A leucine in one of the target's helices lies at the heart of this binding site, where the starting nanobody gathers small hydrophobic side chains around it. The target is NADH dehydrogenase [ubiquinone] 1 alpha subcomplex assembly factor 3, and the binder is a 120-residue VHH. Binding has not been measured; every structure and outcome here is a computed prediction.

Target sequence: MSSSDQSPANRPHGFVPGGHQIDSYGNGGFRFAGMSHKGSVIAMPTGIQSWAVSMPTRIDVSSLTPVMVELGQIDMLLIGTGEKALPQDSPFARALRELGLAVDVMDTPSAARTYNVLFAEGRRVAAALLAVG

Starting nanobody: EVQLVESGGGLVKPGGSLRLSCAASGFTFAVKVMAWFRQAPGKEREFVSAISRDGVTVYADSVKGRFTISRDNAKNSLYLQMNSLRAEDTAVYYCAAYGPGEGGGYSTYWGQGTLVTVSS

Backbone model:
């Protein structure tokens, strides 16, 4: 048994492989890759998957396991905390920065737009985005 | 060649303890963030704990208070002391390393895993 267990067969249900921009957001969801997703998402260079967090108060390092697994694939993490930005010094962001990850915290619309800009520039960026209405 | 080799896994009864080790070679251990992940059969891999090069620790809520991560930079080794083990801790445990400043941000290396079975 080895690190190759990261095969598609071990990925979460609803995983969409590959890098994709966020085409739109709202109504509790996101559009990307020609499809609509209800709920929060984590977008990474390797794919986009659901994020089982719906409230800013539930954001923690454990909920960001998909990011932690793929830290070697990203240079920066954007965290969209919903309608209103949480503080940059939120406990989860501080913990991630202590581990050496570049983290920026902002409202979800700003995070999605920033993600798209960095994605179009070819940057290795991830975004964890709470859904907004 | 980068290598991460886990050891210390085994069969243990609920409430018992195990100490996992991860021996690292092929990179400068002291400047890396080290982490433990686990994957139970049929489930997604999950974060367990991480320790920065300066010794700052982070734990998943499910293991906080029961597991202790540590590192010995002189021995290029990472450890996970697991106490008060429960059946739900049964999984293959993986050592991971990543670090800033090598080849464009973080690089991630994985070990092959060591099996921990918690069963009566």
């Amino acid at each position: 048994m080895s690190s190759s267990d990261q095969s598609p067969a071990n990925r979460p249900h609803g995983f969409v492989p590959g890098g994709h921009q966020i085409d739109s957001y709202g109504n509790g969801g996101f559009r990307f890759a020609g499809m609509s997703h209800k709920g929060s998402v984590i977008a990474m260079p390797t794919g986009i998957q659901s994020w089982a967090v719906s409230m800013p108060t539930r954001i923690d390092v454990s909920s960001l396991t998909p990011v932690m697994v793929e830290l070697g694939q990203i240079d920066m993490l954007l965290i969209g905390t919903g309608e209103k930005a949480l503080p940059q010094d939120s406990p989860f962001a501080r913990a991630l920065r202590e581990l050496g990850l570049a983290v920026d915290v902002m409202d979800t619309p700003s995070a999605a737009r920033t993600y798209n800009v960095l994605f179009a520039e070819g940057r290795r960026v991830a975004a964890a985005l709470l859904a907004v209405g | 060649e980068v290598q991460l080799v886990e050891s210390g896994g085994g069969l243990v009864k609920p409430g018992g303890s195990l100490r996992l080790s991860c021996a690292a070679s092929g990179f400068t251990f002291a400047v890396k963030v080290m982490a433990w992940f686990r994957q139970a059969p049929g489930k997604e891999r999950e974060f367990v704990s991480a320790i920065s090069r300066d010794g700052v620790t982070v734990y998943a809520d499910s293991v906080k208070g029961r597991f202790t991560i540590s590192r010995d930079n002189a021995k290029n080794s990472l450890y996970l002391q697991m106490n008060s083990l429960r059946a739900e801790d049964t999984a293959v445990y993986y050592c991971a390393a990543y670090g800033p400043g090598e080849g464009g941000g973080y690089s991630t290396y994985w070990g092959q895993g060591t099996l921990v079975t918690v069963s009566s």

Residues are numbered sequentially along each chain, without an antibody numbering scheme. The leucine is target L99, contacted by binder V33, A50 and V58. Nearby, binder framework residues F37, F47 and W110 cover a helical surface formed by target V61, T65, M68 and V69, while CDR3 reaches target L71 and G72. Each design applies one or two swaps to the template, meaning the best-ranked sequence so far.

## Design 1: T108->S

Binder T108, in CDR3, hydrogen-bonds to the backbone of target G72. Next to the template, the T108->S variant is predicted to bind about equally well, and the template stays. Serine only grazes G72, and binder F47 loses its packing against target T65. The tie suggests that neither the threonine methyl group nor this particular hydrogen bond is essential.

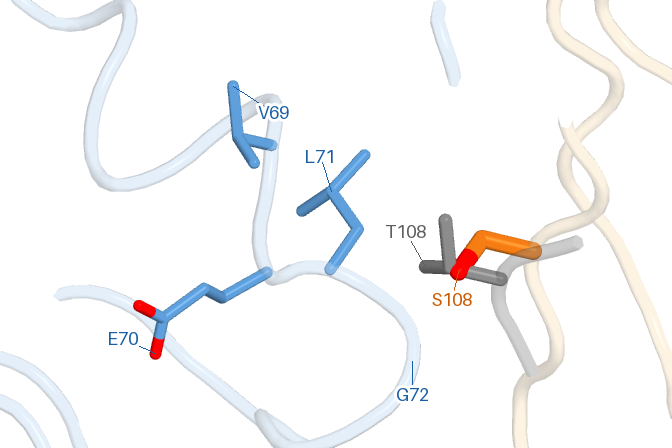
T108->S beside target V69, E70, L71 and G72, with the old side chain gray, the new one orange and the target's residues blue. Dashes in these pictures mark polar contacts in a single prediction; only those that persist from model to model count as bonds in the text.

## Design 2: T108->V

This swap replaces the hydroxyl of the same threonine, the partner of target G72, with a methyl group. If the binder is given T108->V, it is expected to bind worse. The complex cannot be modelled reliably, so its contacts are unknown. Since valine matches threonine in shape and serine is tolerated, lost polarity is the likely cause.

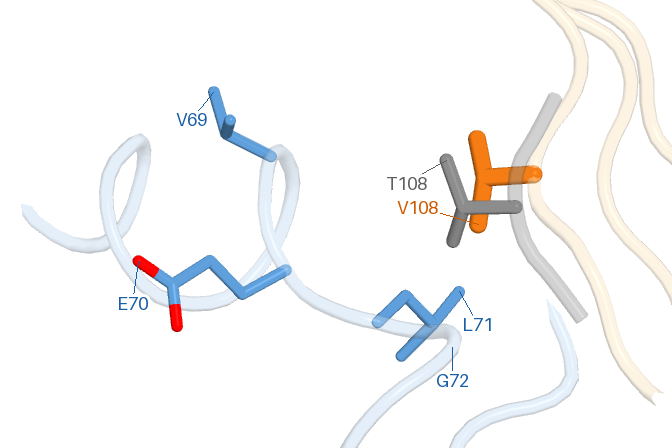
T108->V beside target V69 through G72.

## Design 3: V58->T and Y106->L

Binder V58, in CDR2, rests against target V61, A95 and L99, while Y106 in CDR3 skims target L71, G72, Q73, L99 and R124. If the binder undergoes both swaps, the complex is predicted to form less readily. No dependable arrangement emerges. A hydroxyl may be costly in the hydrophobic patch around binder position 58, but the two effects cannot be separated.

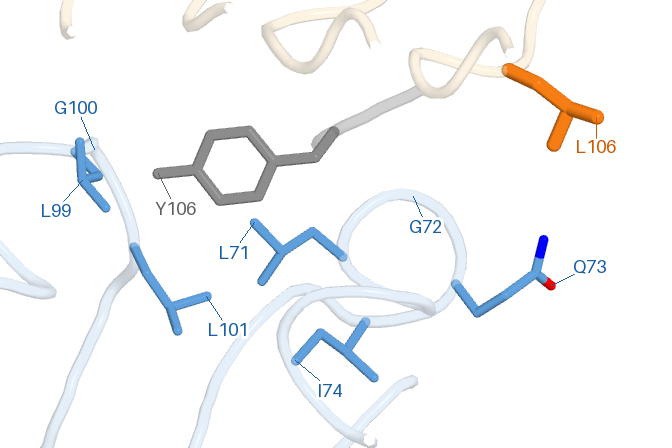
Y106->L laid onto the template's pose, near target L71, G72, Q73 and L99.

## Design 4: S52->Y

Binder S52, in CDR2, lies just within reach of target E98 and L99. Compared with the template, the S52->Y variant is predicted to bind worse. Its placement on the target is uncertain. A plausible reading is that an aromatic ring needs more room than the helix leaves here.

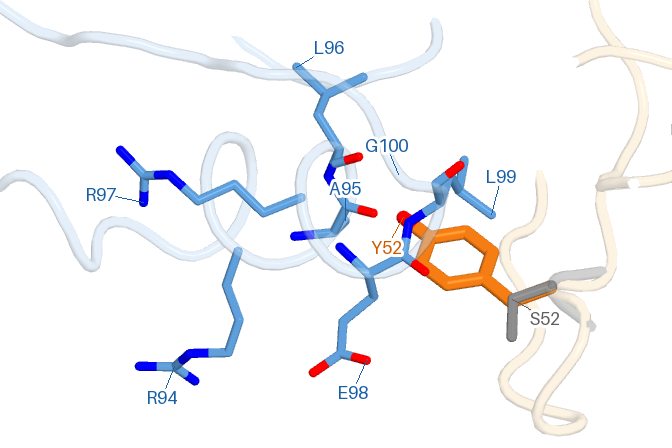
S52->Y laid onto the template's pose, beside target R94 through G100.

## Design 5: A50->L

The methyl group of binder A50, in CDR2, sits against target L99. Given A50->L, the binder is expected to bind worse. The prediction does not settle on a binding mode. Leucine suits a hydrophobic partner chemically, but alanine already reaches L99, so the extra carbons probably crowd it.

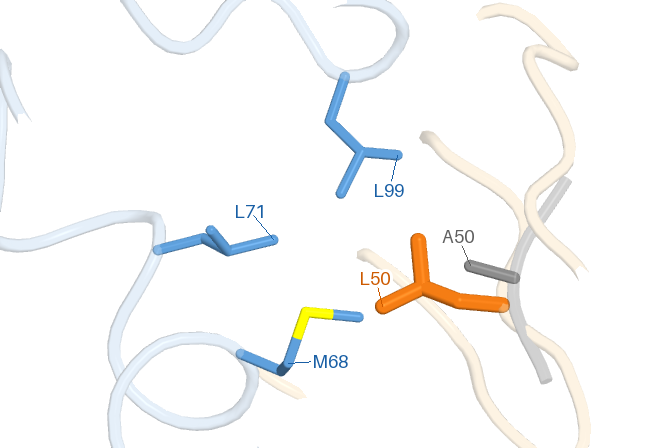
A50->L with target M68, L71 and L99.

## Design 6: S52->H and Y106->L

Both binder residues make only glancing contacts, S52 with target E98 and L99, and Y106 with the region around target G72. With these swaps, the modelled complex forms less readily. Its geometry is too uncertain to interpret. Histidine may crowd the helix as proposed for tyrosine, although Y106->L also appears in design 3 and could share the blame.

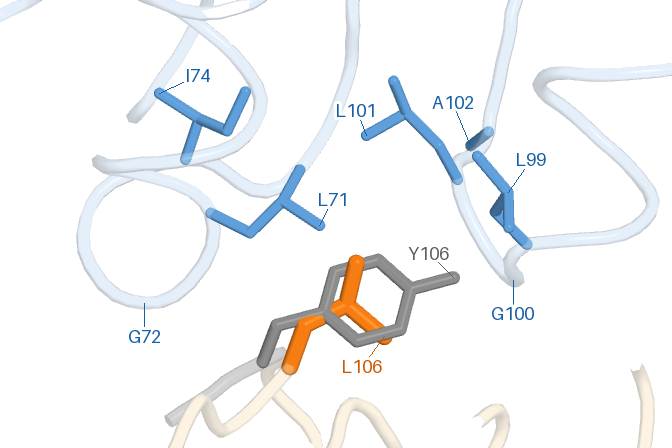
Y106->L among target L71, G72, L99 and G100.

## Design 7: V33->E and V58->F

Binder V33, in CDR1, contacts target L99, and binder V58 meets that leucine along with target V61 and A95. Next to the template, this variant is predicted to bind worse. No trustworthy contacts can be assigned. Burying a carboxylate among hydrophobic groups or forcing a ring into a valine-sized space could each account for the loss.

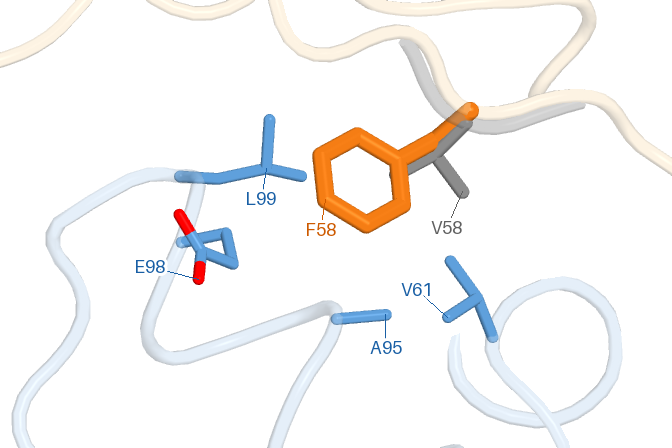
V58->F laid onto the template's pose, with target V61, A95, E98 and L99.

## Design 8: S52->F and Y98->N

Binder S52 brushes target E98 and L99, and binder Y98, in CDR3, leans on target L71. If given both swaps, the binder is expected to bind worse. It finds no well-defined position on the target. Phenylalanine resembles the tyrosine of design 4 and may be enough to explain the result, which leaves the effect of Y98->N open.

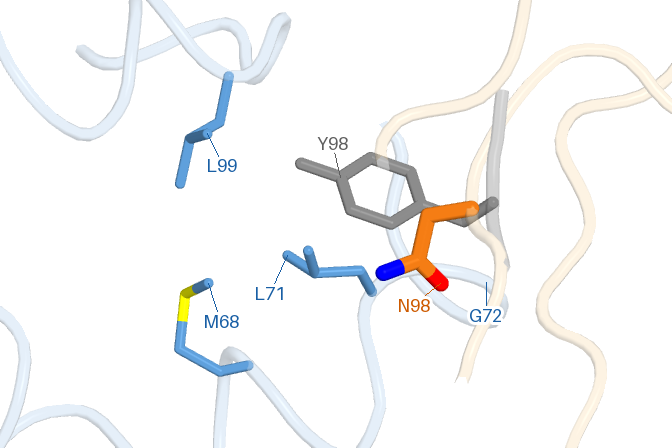
Y98->N laid onto the template's pose, near target M68, L71, G72 and L99.

## Design 9: S52->R

Here a long, positively charged side chain replaces the binder serine that lightly meets target E98 and L99. After S52->R, the complex is predicted to form less readily. The structure is unreliable and offers no evidence of a salt bridge to E98. Arginine and tyrosine each lose as single swaps, which points to size as the shared problem.

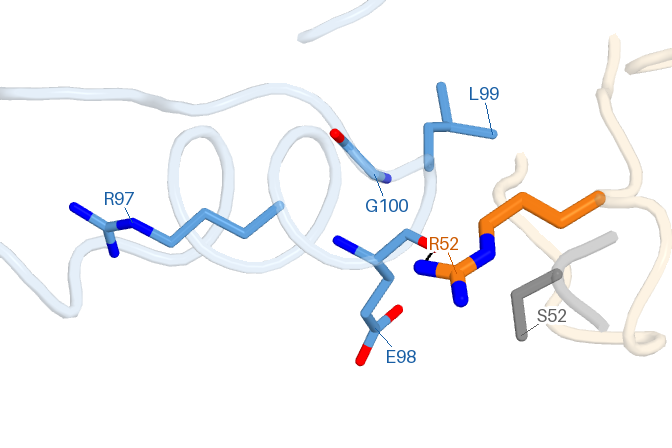
S52->R beside target R97, E98, L99 and G100.

## Design 10: G105->R and T108->N

In CDR3, binder G105 scarcely reaches target R124, and T108 hydrogen-bonds to the backbone of target G72. Next to the template, still the starting sequence, this variant is predicted to bind far better. It becomes the new template.

Binder N108 keeps the hydrogen bond and adds packing against target L71, while R105 lies against target R124. Arginines can stack despite their like charges, so the added contact may outweigh the repulsion. Neither swap is tested alone, and the gain belongs to the pair.

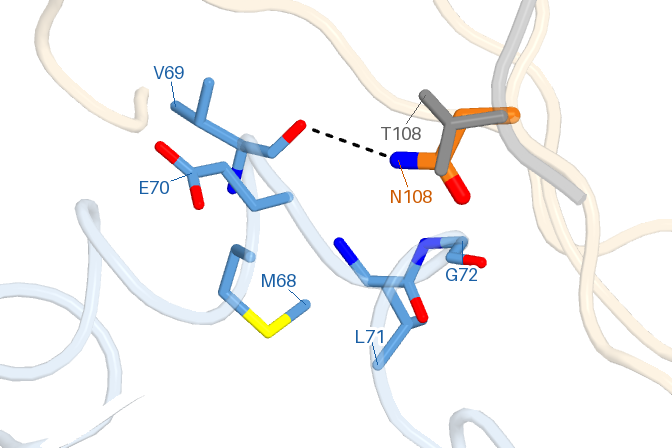
T108->N beside target M68 through G72.

## Design 11: Y106->E and N108->T

In the new template, binder Y106 rests on target G100 and hydrogen-bonds to its backbone, while N108 engages target L71 and G72. If the binder is given Y106->E and returned to threonine at 108, it is expected to bind better. Both swaps are carried forward.

Binder E106 only grazes target G72 and R124, T108 sits loosely by target V69, L71 and G72, and R45 loses contact with target P8. These sparser contacts do not explain the gain, although glutamate might offset the positive charge of binder R105 and target R124. The design evidently does not depend on N108.

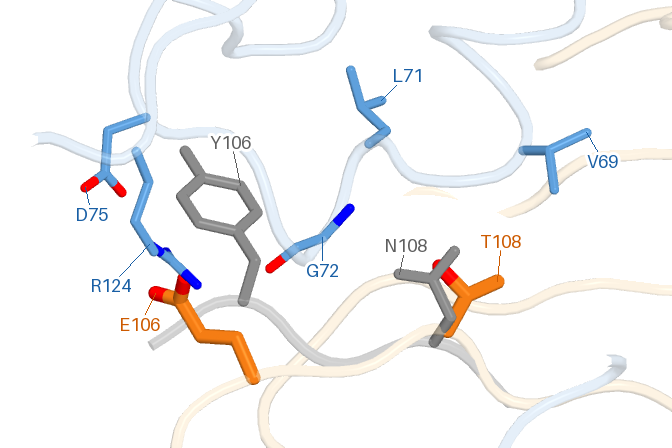
Y106->E and N108->T, with the old binder laid onto the new pose, near target V69, L71, G72 and R124.

## Design 12: V33->M and S52->Y

Binder V33 presses on target L99, and S52 lies at the edge of target E98 and L99. If the binder undergoes both swaps, the complex is predicted to form far less readily. No credible docking remains. S52->Y is already unfavorable alone in design 4, and a longer side chain at 33 may compound the crowding around L99.

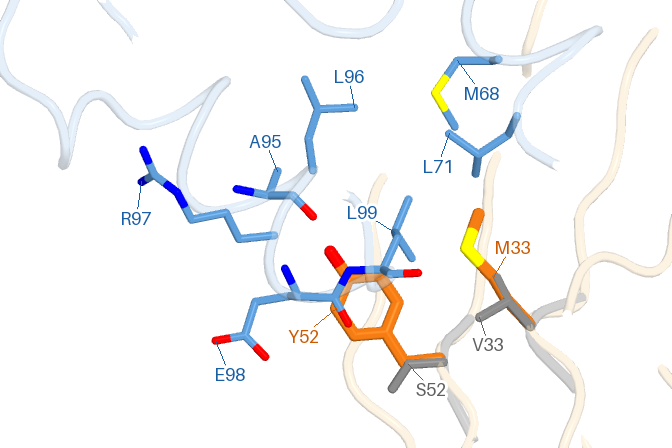
S52->Y and V33->M laid onto the template's pose, with target M68, L71, E98 and L99.

## Design 13: V56->S and E106->Q

Binder V56, in CDR2, lies against target E98, and E106 has faint contact with target G72 and R124. Relative to the template, this variant is predicted to bind worse. Binder S56 hardly reaches E98, although Q106 and T108 gain hydrogen bonds to the backbones of target G100 and G72, respectively. Lost packing at 56 or lost charge at 106 may outweigh those bonds.

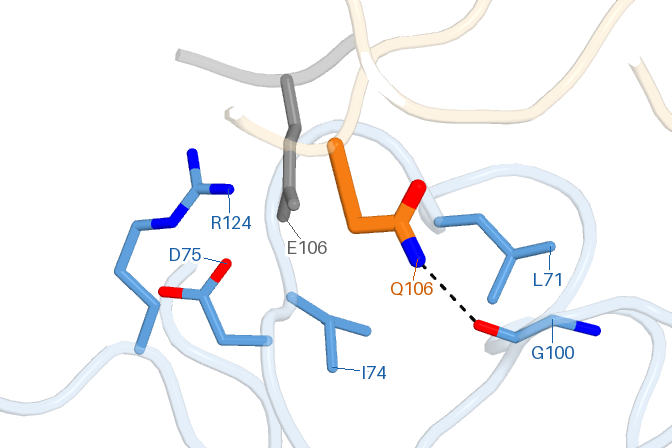
E106->Q, with the old binder laid onto the new pose, near target D75, G100 and R124.

## Design 14: V56->S and G99->A

The swap at binder V56, the neighbor of target E98, is now paired with one at binder G99, a CDR3 residue with no persistent target contact. Given both, the binder is expected to bind better, and this design becomes the template.

Binder S56 stays against E98, A99 still makes no lasting contact, and E106 now settles against target G72. Alanine may act indirectly by restricting the loop's flexibility. Because V56->S also occurs in design 13, the opposite outcomes probably reflect its partner swaps.

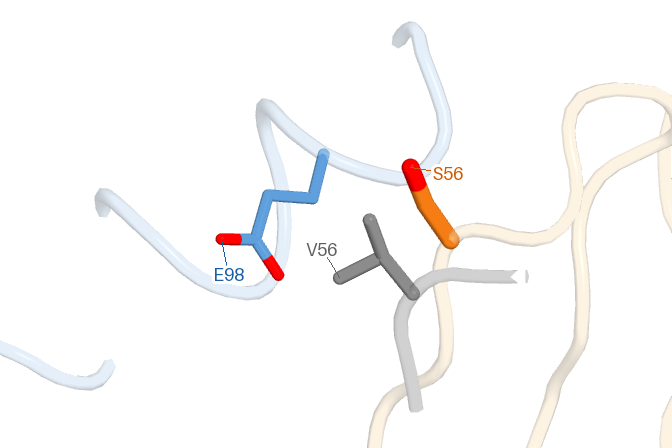
V56->S beside target E98.

## Design 15: Y98->S

Binder Y98 now hydrogen-bonds to the backbone of target M68 as well as contacting target L71. If the binder undergoes Y98->S, the complex is predicted to form more readily. The swap joins the template.

Binder S98 fits against target G72 and hydrogen-bonds to its backbone, while binder S52 closes onto target L99. This gain can be assigned to a single swap. Removing the ring probably lets the surfaces seat more closely, with a hydroxyl still available to the target backbone.

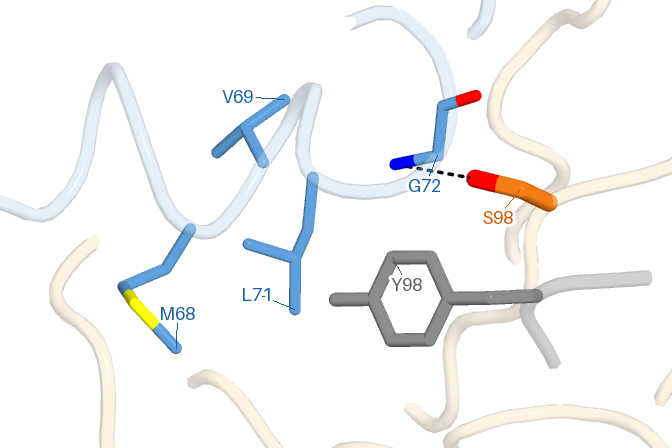
Y98->S with target M68, V69, L71 and G72.

## Design 16: S107->N and Y109->N

In CDR3, binder S107 brushes target Q73, and Y109 has no consistent target partner. Next to the template, the double asparagine variant is predicted to bind worse. Local contacts are much the same, but the binder shifts on the target and its W110 loses contact with target D5. One or both original residues may help hold the loop in shape.

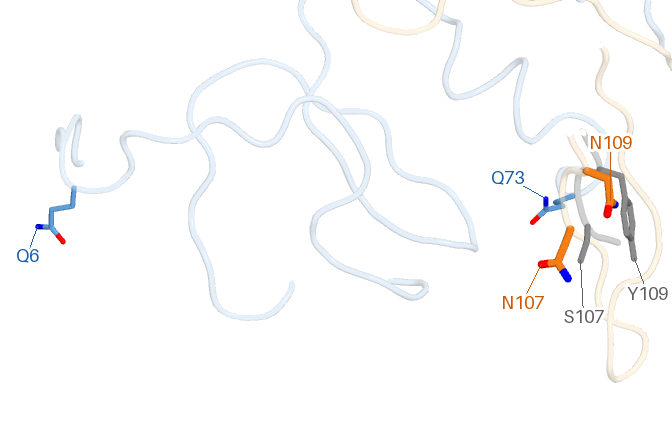
Y109->N and S107->N with target Q6 and Q73.

## Design 17: G101->D and E106->Q

Binder G101, in CDR3, makes no sustained target contact, and E106 now lies loosely beside target G72, Q73 and R124. If given both swaps, the binder is expected to bind far worse.

Binder D101 finds no steady partner, Q106 rests on target G72, R105 comes up against the like-charged target R124, and W110 loses target D5. Replacing glycine may distort the loop, and neutralizing 106 may leave the arginines unbalanced. E106->Q is also part of the loss in design 13, but is never tested alone.

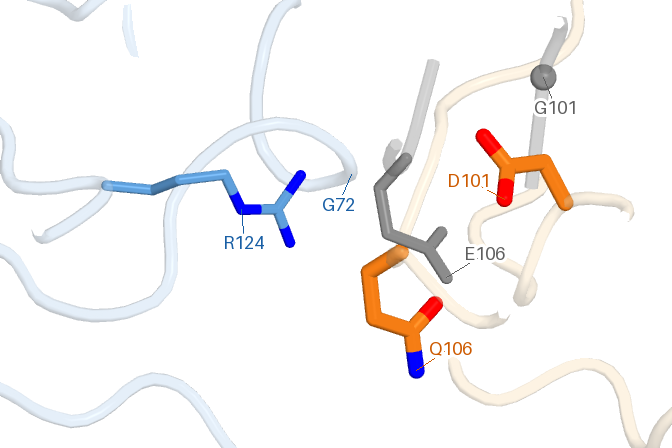
E106->Q and G101->D, with the old binder laid onto the new pose, near target G72 and R124.

## The best-ranked design and what the target favors

Design 15 ranks highest, with a confidently modelled interface and far better predicted binding than the start. It carries V56->S, Y98->S, G99->A, G105->R and Y106->E.

Final nanobody: EVQLVESGGGLVKPGGSLRLSCAASGFTFAVKVMAWFRQAPGKEREFVSAISRDGSTVYADSVKGRFTISRDNAKNSLYLQMNSLRAEDTAVYYCAASAPGEGGRESTYWGQGTLVTVSS

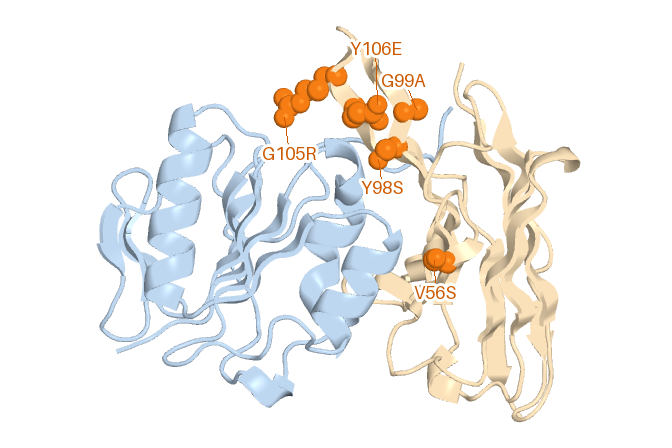
The whole final complex, with the target pale blue, the binder pale orange and the side chains that differ from the start as orange spheres.

The predictions favor a hydrophobic face over the target's helices. Binder F37 and F47 cover target V61, T65, M68 and V69, W110 contacts target V69 and D5, and R45 forms a salt bridge with D5. These framework positions are never varied, so their role is inferred from contacts alone.

Around target L99, the predictions favor small binder side chains: alanine at 50, serine at 52 and valine at 58. Binder V33 ends up against target L71. Short polar residues suit the neighboring positions, with binder S56 hydrogen-bonding to target E98, S98 to the backbone of target G72, and T108 to the backbone of target V69. Near target R124, the best-ranked designs combine binder R105 with E106.

The clearest things to avoid in the binder are bulk at 50 or 52 and a nonpolar replacement such as valine at 108; at 98, serine is preferred to tyrosine. On the weaker evidence of paired swaps, the predictions also favor keeping the valines at 33 and 58, the negative charge at 106, and the loop residues G101, S107 and Y109.